# Side-chain swaps in a minibinder against a DUF5069 domain-containing protein

The target is a DUF5069 domain-containing protein from Cerasicoccus.

Target sequence: MKFVPLIPSTACGPLGVKHLPRLWLKVSLHTQDKLRKDYNGIGSGFDRMTLEALDIEQEAFENYITQERPTYIELEAWVNTHYGNKLDPRKIAALNRMIETYQHSAETRAQILDEAGIADDQSLMTASMLNNIDDWSNFHKAFLE

Starting binder sequence: MIDVKEIAEFFFYLVDYVRSGDIDSQERQEIRIFIFFILLYLMDSDEFSDEEIDILEEKLDEI

All structures and effects described here are computed rather than measured.

## 1. F37V and L39I

Once F37V and L39I are introduced, the binder is predicted to be neither tighter nor weaker, and the starting design stays. In the binder's second helix, F37 lies against target R48, M49 and E52, whereas the smaller valine reaches only E52. Binder I33 gains contact with target S44, G45 and R48, perhaps compensating. Position 39 loses only a marginal contact with target A94.

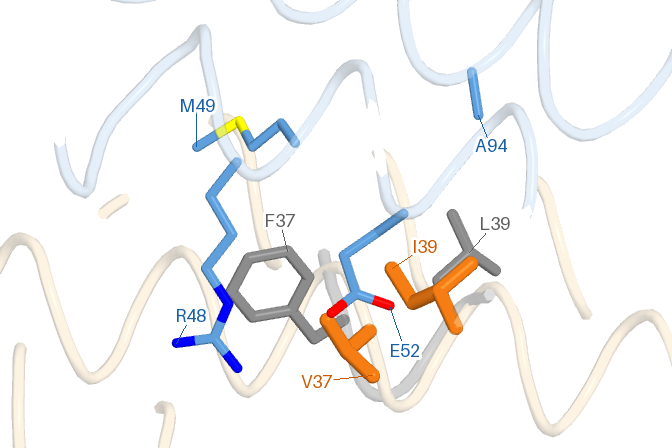
F37V and L39I near target R48, M49, E52 and A94, with old side chains gray, new ones orange and target residues blue. The close-ups each come from a single predicted structure, whose polar contacts are dashed; some don't hold up in repeat predictions, and the text doesn't count them.

## 2. F34A

The F34A mutant is a comparable predicted hit to the starting design and is set aside. Neither side chain touches the target consistently, which probably explains why the ring is dispensable.

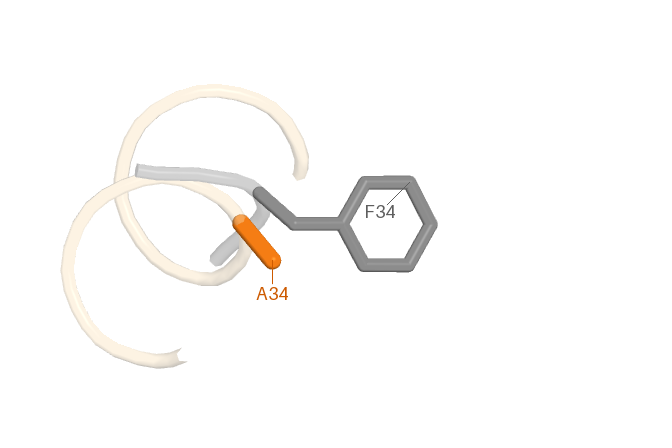
F34A, with no target residue close enough to draw.

## 3. I33K and L40E

Once I33K and L40E are made, the predicted interaction is severely undermined, and both are dropped. Binder I33 had rested on target M49 and Y102, and L40 on target E52 and K91. The mutant cannot be placed reliably. Burying charge at these hydrophobic positions is plausibly costly, but either swap could be responsible.

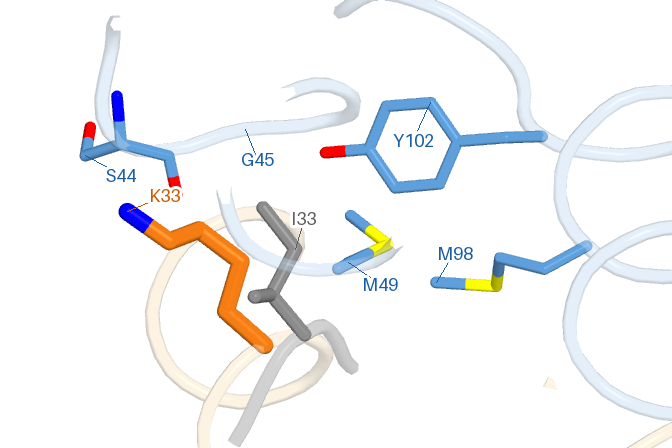
I33K laid onto the earlier design's pose, near target G45, M49, M98 and Y102.

## 4. M43I

With M43I, the binder becomes tighter in the prediction, making this the best design so far. Like methionine, isoleucine sits against target R90 and K91 and keeps a backbone hydrogen bond to R90. Elsewhere, binder L40 reaches target A53 and binder D54 pairs with target R97, while S25 and Q29 lose packing. The shorter, branched side chain may let the helix seat differently.

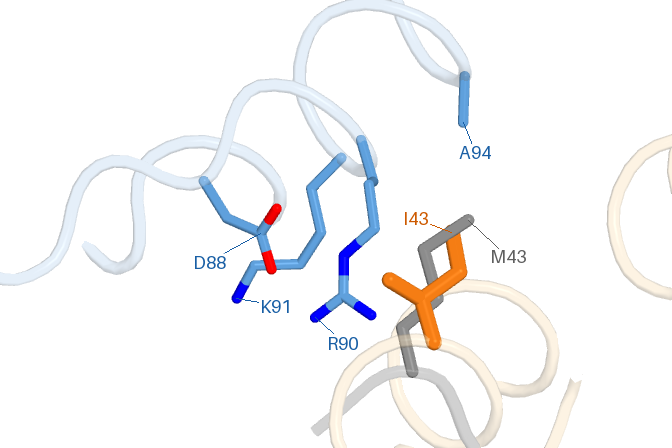
M43I beside target D88, R90, K91 and A94.

## 5. Q29Y, L40E and E57M

The mutant with Q29Y, L40E and E57M is a far weaker predicted hit than the best design so far and is discarded. No dependable binding geometry emerges. Binder Q29 had only grazed target Y102, but E57, in the third helix, had a salt bridge to target R97 that methionine cannot form. L40E again puts an acid beside target E52, a possible repulsion that remains untested alone.

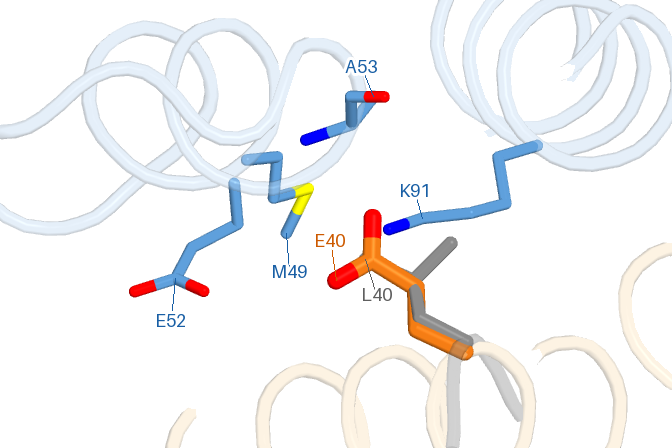
L40E near target M49, E52, A53 and K91.

## 6. L40K and I43E

Once L40K and I43E are made, the modelled interaction is greatly undermined, so neither is kept. The binder's position again becomes uncertain. Opposite charges might seem suited to target E52, R90 and K91, but the original leucine and isoleucine probably exploit the nonpolar stems of those side chains. Either charge at position 40 has now accompanied a large loss, always alongside other swaps.

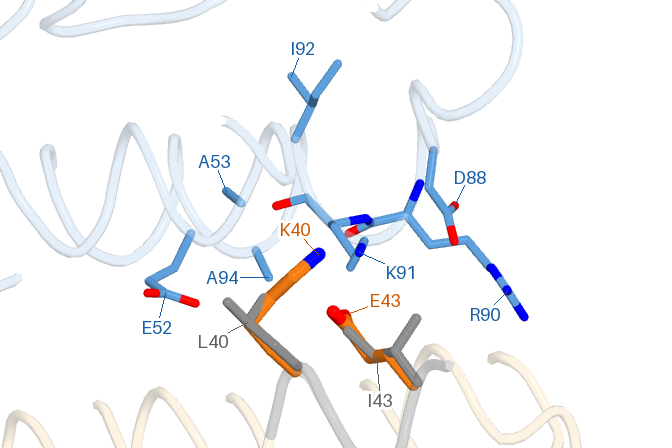
L40K and I43E laid onto the earlier design's pose, near target E52, A53, R90 and K91.

## 7. D44G and D46G

Once D44G and D46G are introduced, the binder is predicted to tighten, and both join M43I in the best design so far. D44, in the second helix, had paired with target K91 while lying near the like charge of target D88; glycine scarcely reaches either. D46, in the following loop, gives up its salt bridge to target R90. That arginine now meets binder I53, D54 and E57, suggesting that the glycines let the third helix engage it.

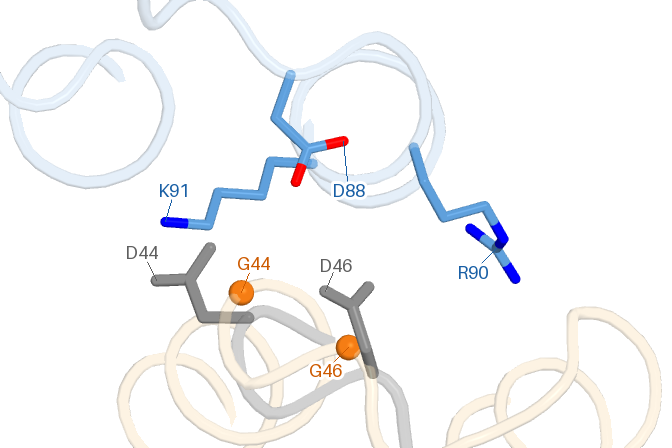
D44G and D46G near target D88, R90 and K91.

## 8. D50N and D61N

The binder with D50N and D61N is a weaker predicted hit, and the best design so far stands. N50 forms hydrogen bonds to target R90, which D50 had hardly reached. N61 still touches target R97 but loses the salt bridge. Removing negative charge opposite these arginines is a likely cost, although the swaps are not separated.

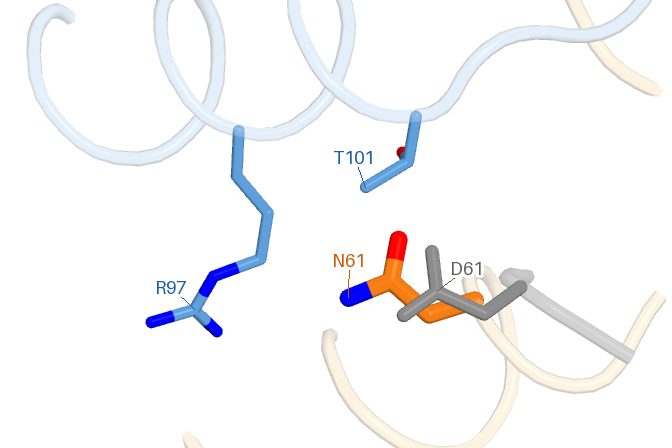
D61N beside target R97 and T101.

## 9. R19E, R32K and G44D

Once R19E, R32K and G44D are made, the predicted interaction is preserved, and none is adopted here. Binder position 19 makes no lasting target contact either way. K32 loses arginine's hydrogen bond to the target Q103 backbone but touches M98 as well as Y102. D44 regains both its K91 salt bridge and its proximity to D88, so glycine there seems inessential to the earlier gain.

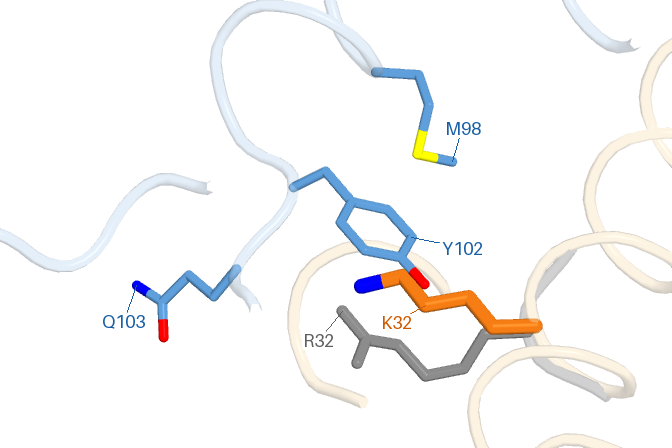
R32K near target M98, Y102 and Q103.

## 10. S25N, R32M and F37M

With S25N, R32M and F37M, the binder is expected to be neither tighter nor weaker, and the mutant is set aside. N25 extends serine's hydrogen bonding from target E107 to S105 and T108 as well. M32 keeps contact with target Y102, while binder R28 takes over the bond to the Q103 backbone. M37 retains only target E52. Polar gains may offset lost packing.

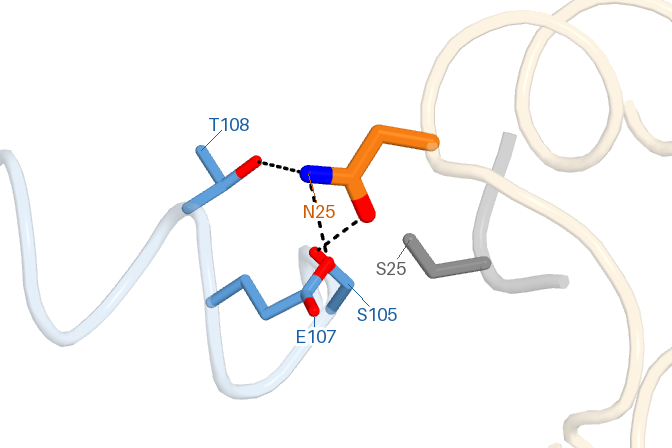
S25N near target S105, E107 and T108.

## 11. F36T

The F36T mutant is a far weaker predicted hit than the best design so far, so phenylalanine stays. Its ring spans a hydrophobic patch of target M49, A94, L95 and M98. The small, polar threonine reaches only the methionines, probably leaving the patch underfilled. This lone swap marks F36 as an anchor.

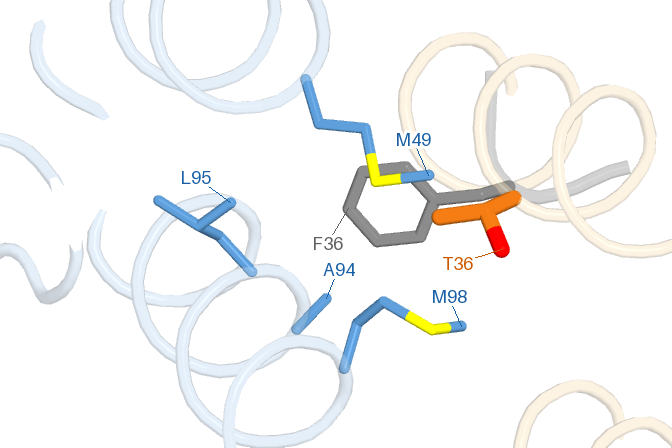
F36T against target M49, A94, L95 and M98.

## 12. F36L and I53Q

Once F36L and I53Q are made, the predicted interaction is badly undermined, and both are dropped. Leucine keeps target M49, A94 and M98 but, like threonine, misses L95. Q53 still touches target R90, while binder E57 loses packing against target A94 and R97. Hydrophobicity alone may not suffice at position 36, though I53Q could share the cost.

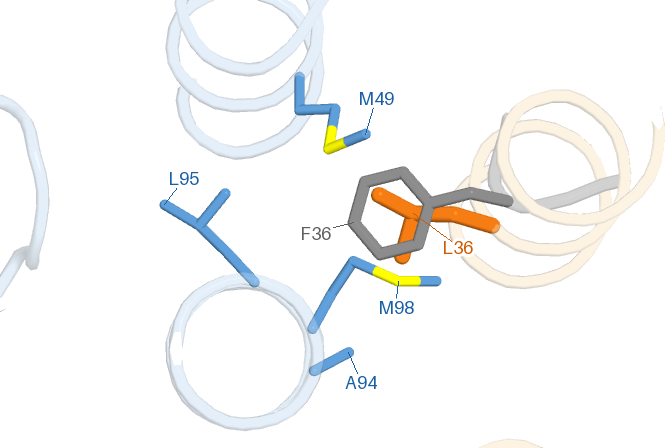
F36L against target M49, A94, L95 and M98.

## 13. I33M

Once I33M is introduced, the binder is neither tighter nor weaker in the prediction, and isoleucine stays for now. Methionine keeps the contact with target M49 and extends to R48. The site appears to accept either hydrophobic shape.

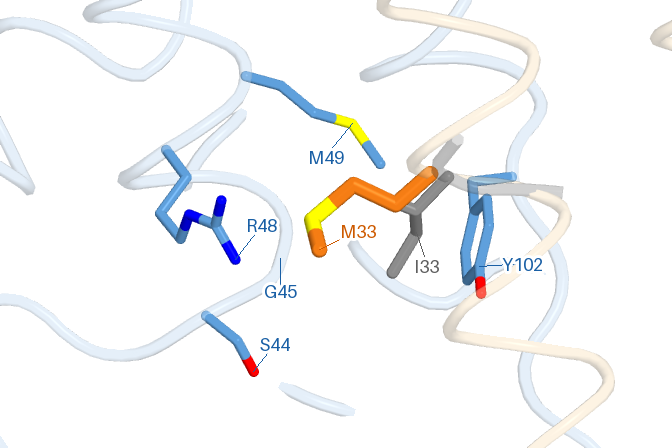
I33M near target G45, R48, M49 and Y102.

## 14. D54Q

The D54Q mutant is a weaker predicted hit than the best design so far and is not retained. Neutral glutamine loses aspartate's salt bridge to target R90, and binder E57 loses its own bridge to that arginine too. The acid at position 54 therefore seems to help hold the third helix against R90.

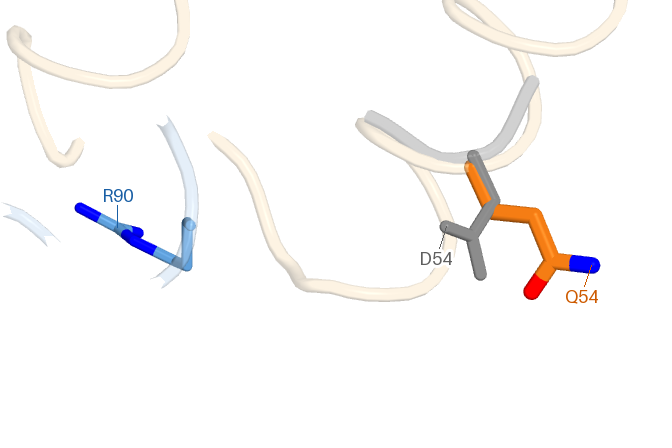
D54Q near target R90.

## 15. Q29Y and I53K

Once Q29Y and I53K are made, the modelled interaction is strongly undermined, and neither is carried forward. Y29 improves on glutamine's slight contact, lying against target Y102 and H104 with a backbone hydrogen bond to Y102. K53, however, brings positive charge to target R90, and binder E57 loses packing, as in the I53Q mutant. Losing isoleucine's nonpolar contact could explain both results, with repulsion adding here, but neither mutant isolates position 53.

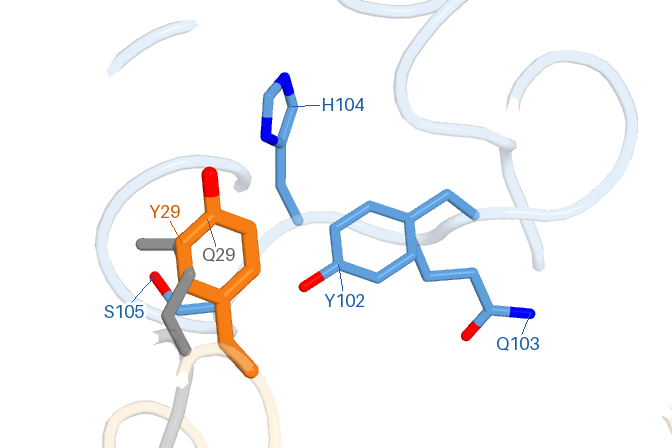
Q29Y near target Y102, Q103, H104 and S105.

## 16. R32K, I33M and E58D

With R32K, I33M and E58D, the binder is predicted to become tighter, and all three are kept. K32 again trades the target Q103 hydrogen bond for contact with M98, and M33 covers target G45, R48 and M49. D58 forms a salt bridge with target R97, which E58 had only brushed. Earlier mutants containing R32K or I33M showed no gain, so the new bridge is a plausible contributor, but the combination may matter.

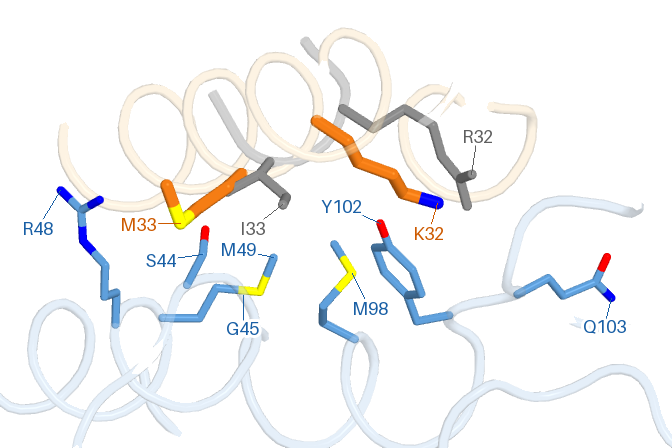
R32K and I33M near target G45, R48, M49, M98, Y102 and Q103.

## Final design and target preferences

The best design overall carries R32K, I33M, M43I, D44G, D46G and E58D. It has a confidently modelled interface and is predicted to bind far better than the start.

Final binder sequence: MIDVKEIAEFFFYLVDYVRSGDIDSQERQEIKMFIFFILLYLIGSGEFSDEEIDILEDKLDEI

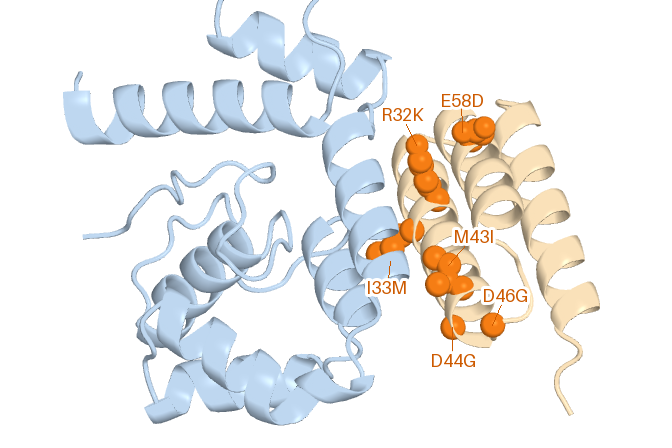
The final complex, with the target pale blue, the binder pale orange and side chains that differ from the start as orange spheres.

The predictions favor a hydrophobic face on the binder's second helix, centered on F36 filling the target patch of M49, A94, L95 and M98. Around it, they favor isoleucine or methionine at 33, leucine at 40 and isoleucine at 43. Binder positions 32, 34 and 37 appear more forgiving.

On the third helix, they favor acids facing the target's arginines: D50 and D54 toward R90, D58 and D61 toward R97, and E57 toward both, with nonpolar I53 against R90. Only D54 among these is tested alone. The glycines at 44 and 46 help as a pair, although 44 appears to tolerate aspartate.

The predictions argue against shrinking F36 or neutralizing D54 and, on evidence from combined swaps, against removing other arginine-facing acids, making position 53 polar, or placing charge at 33, 40 or 43.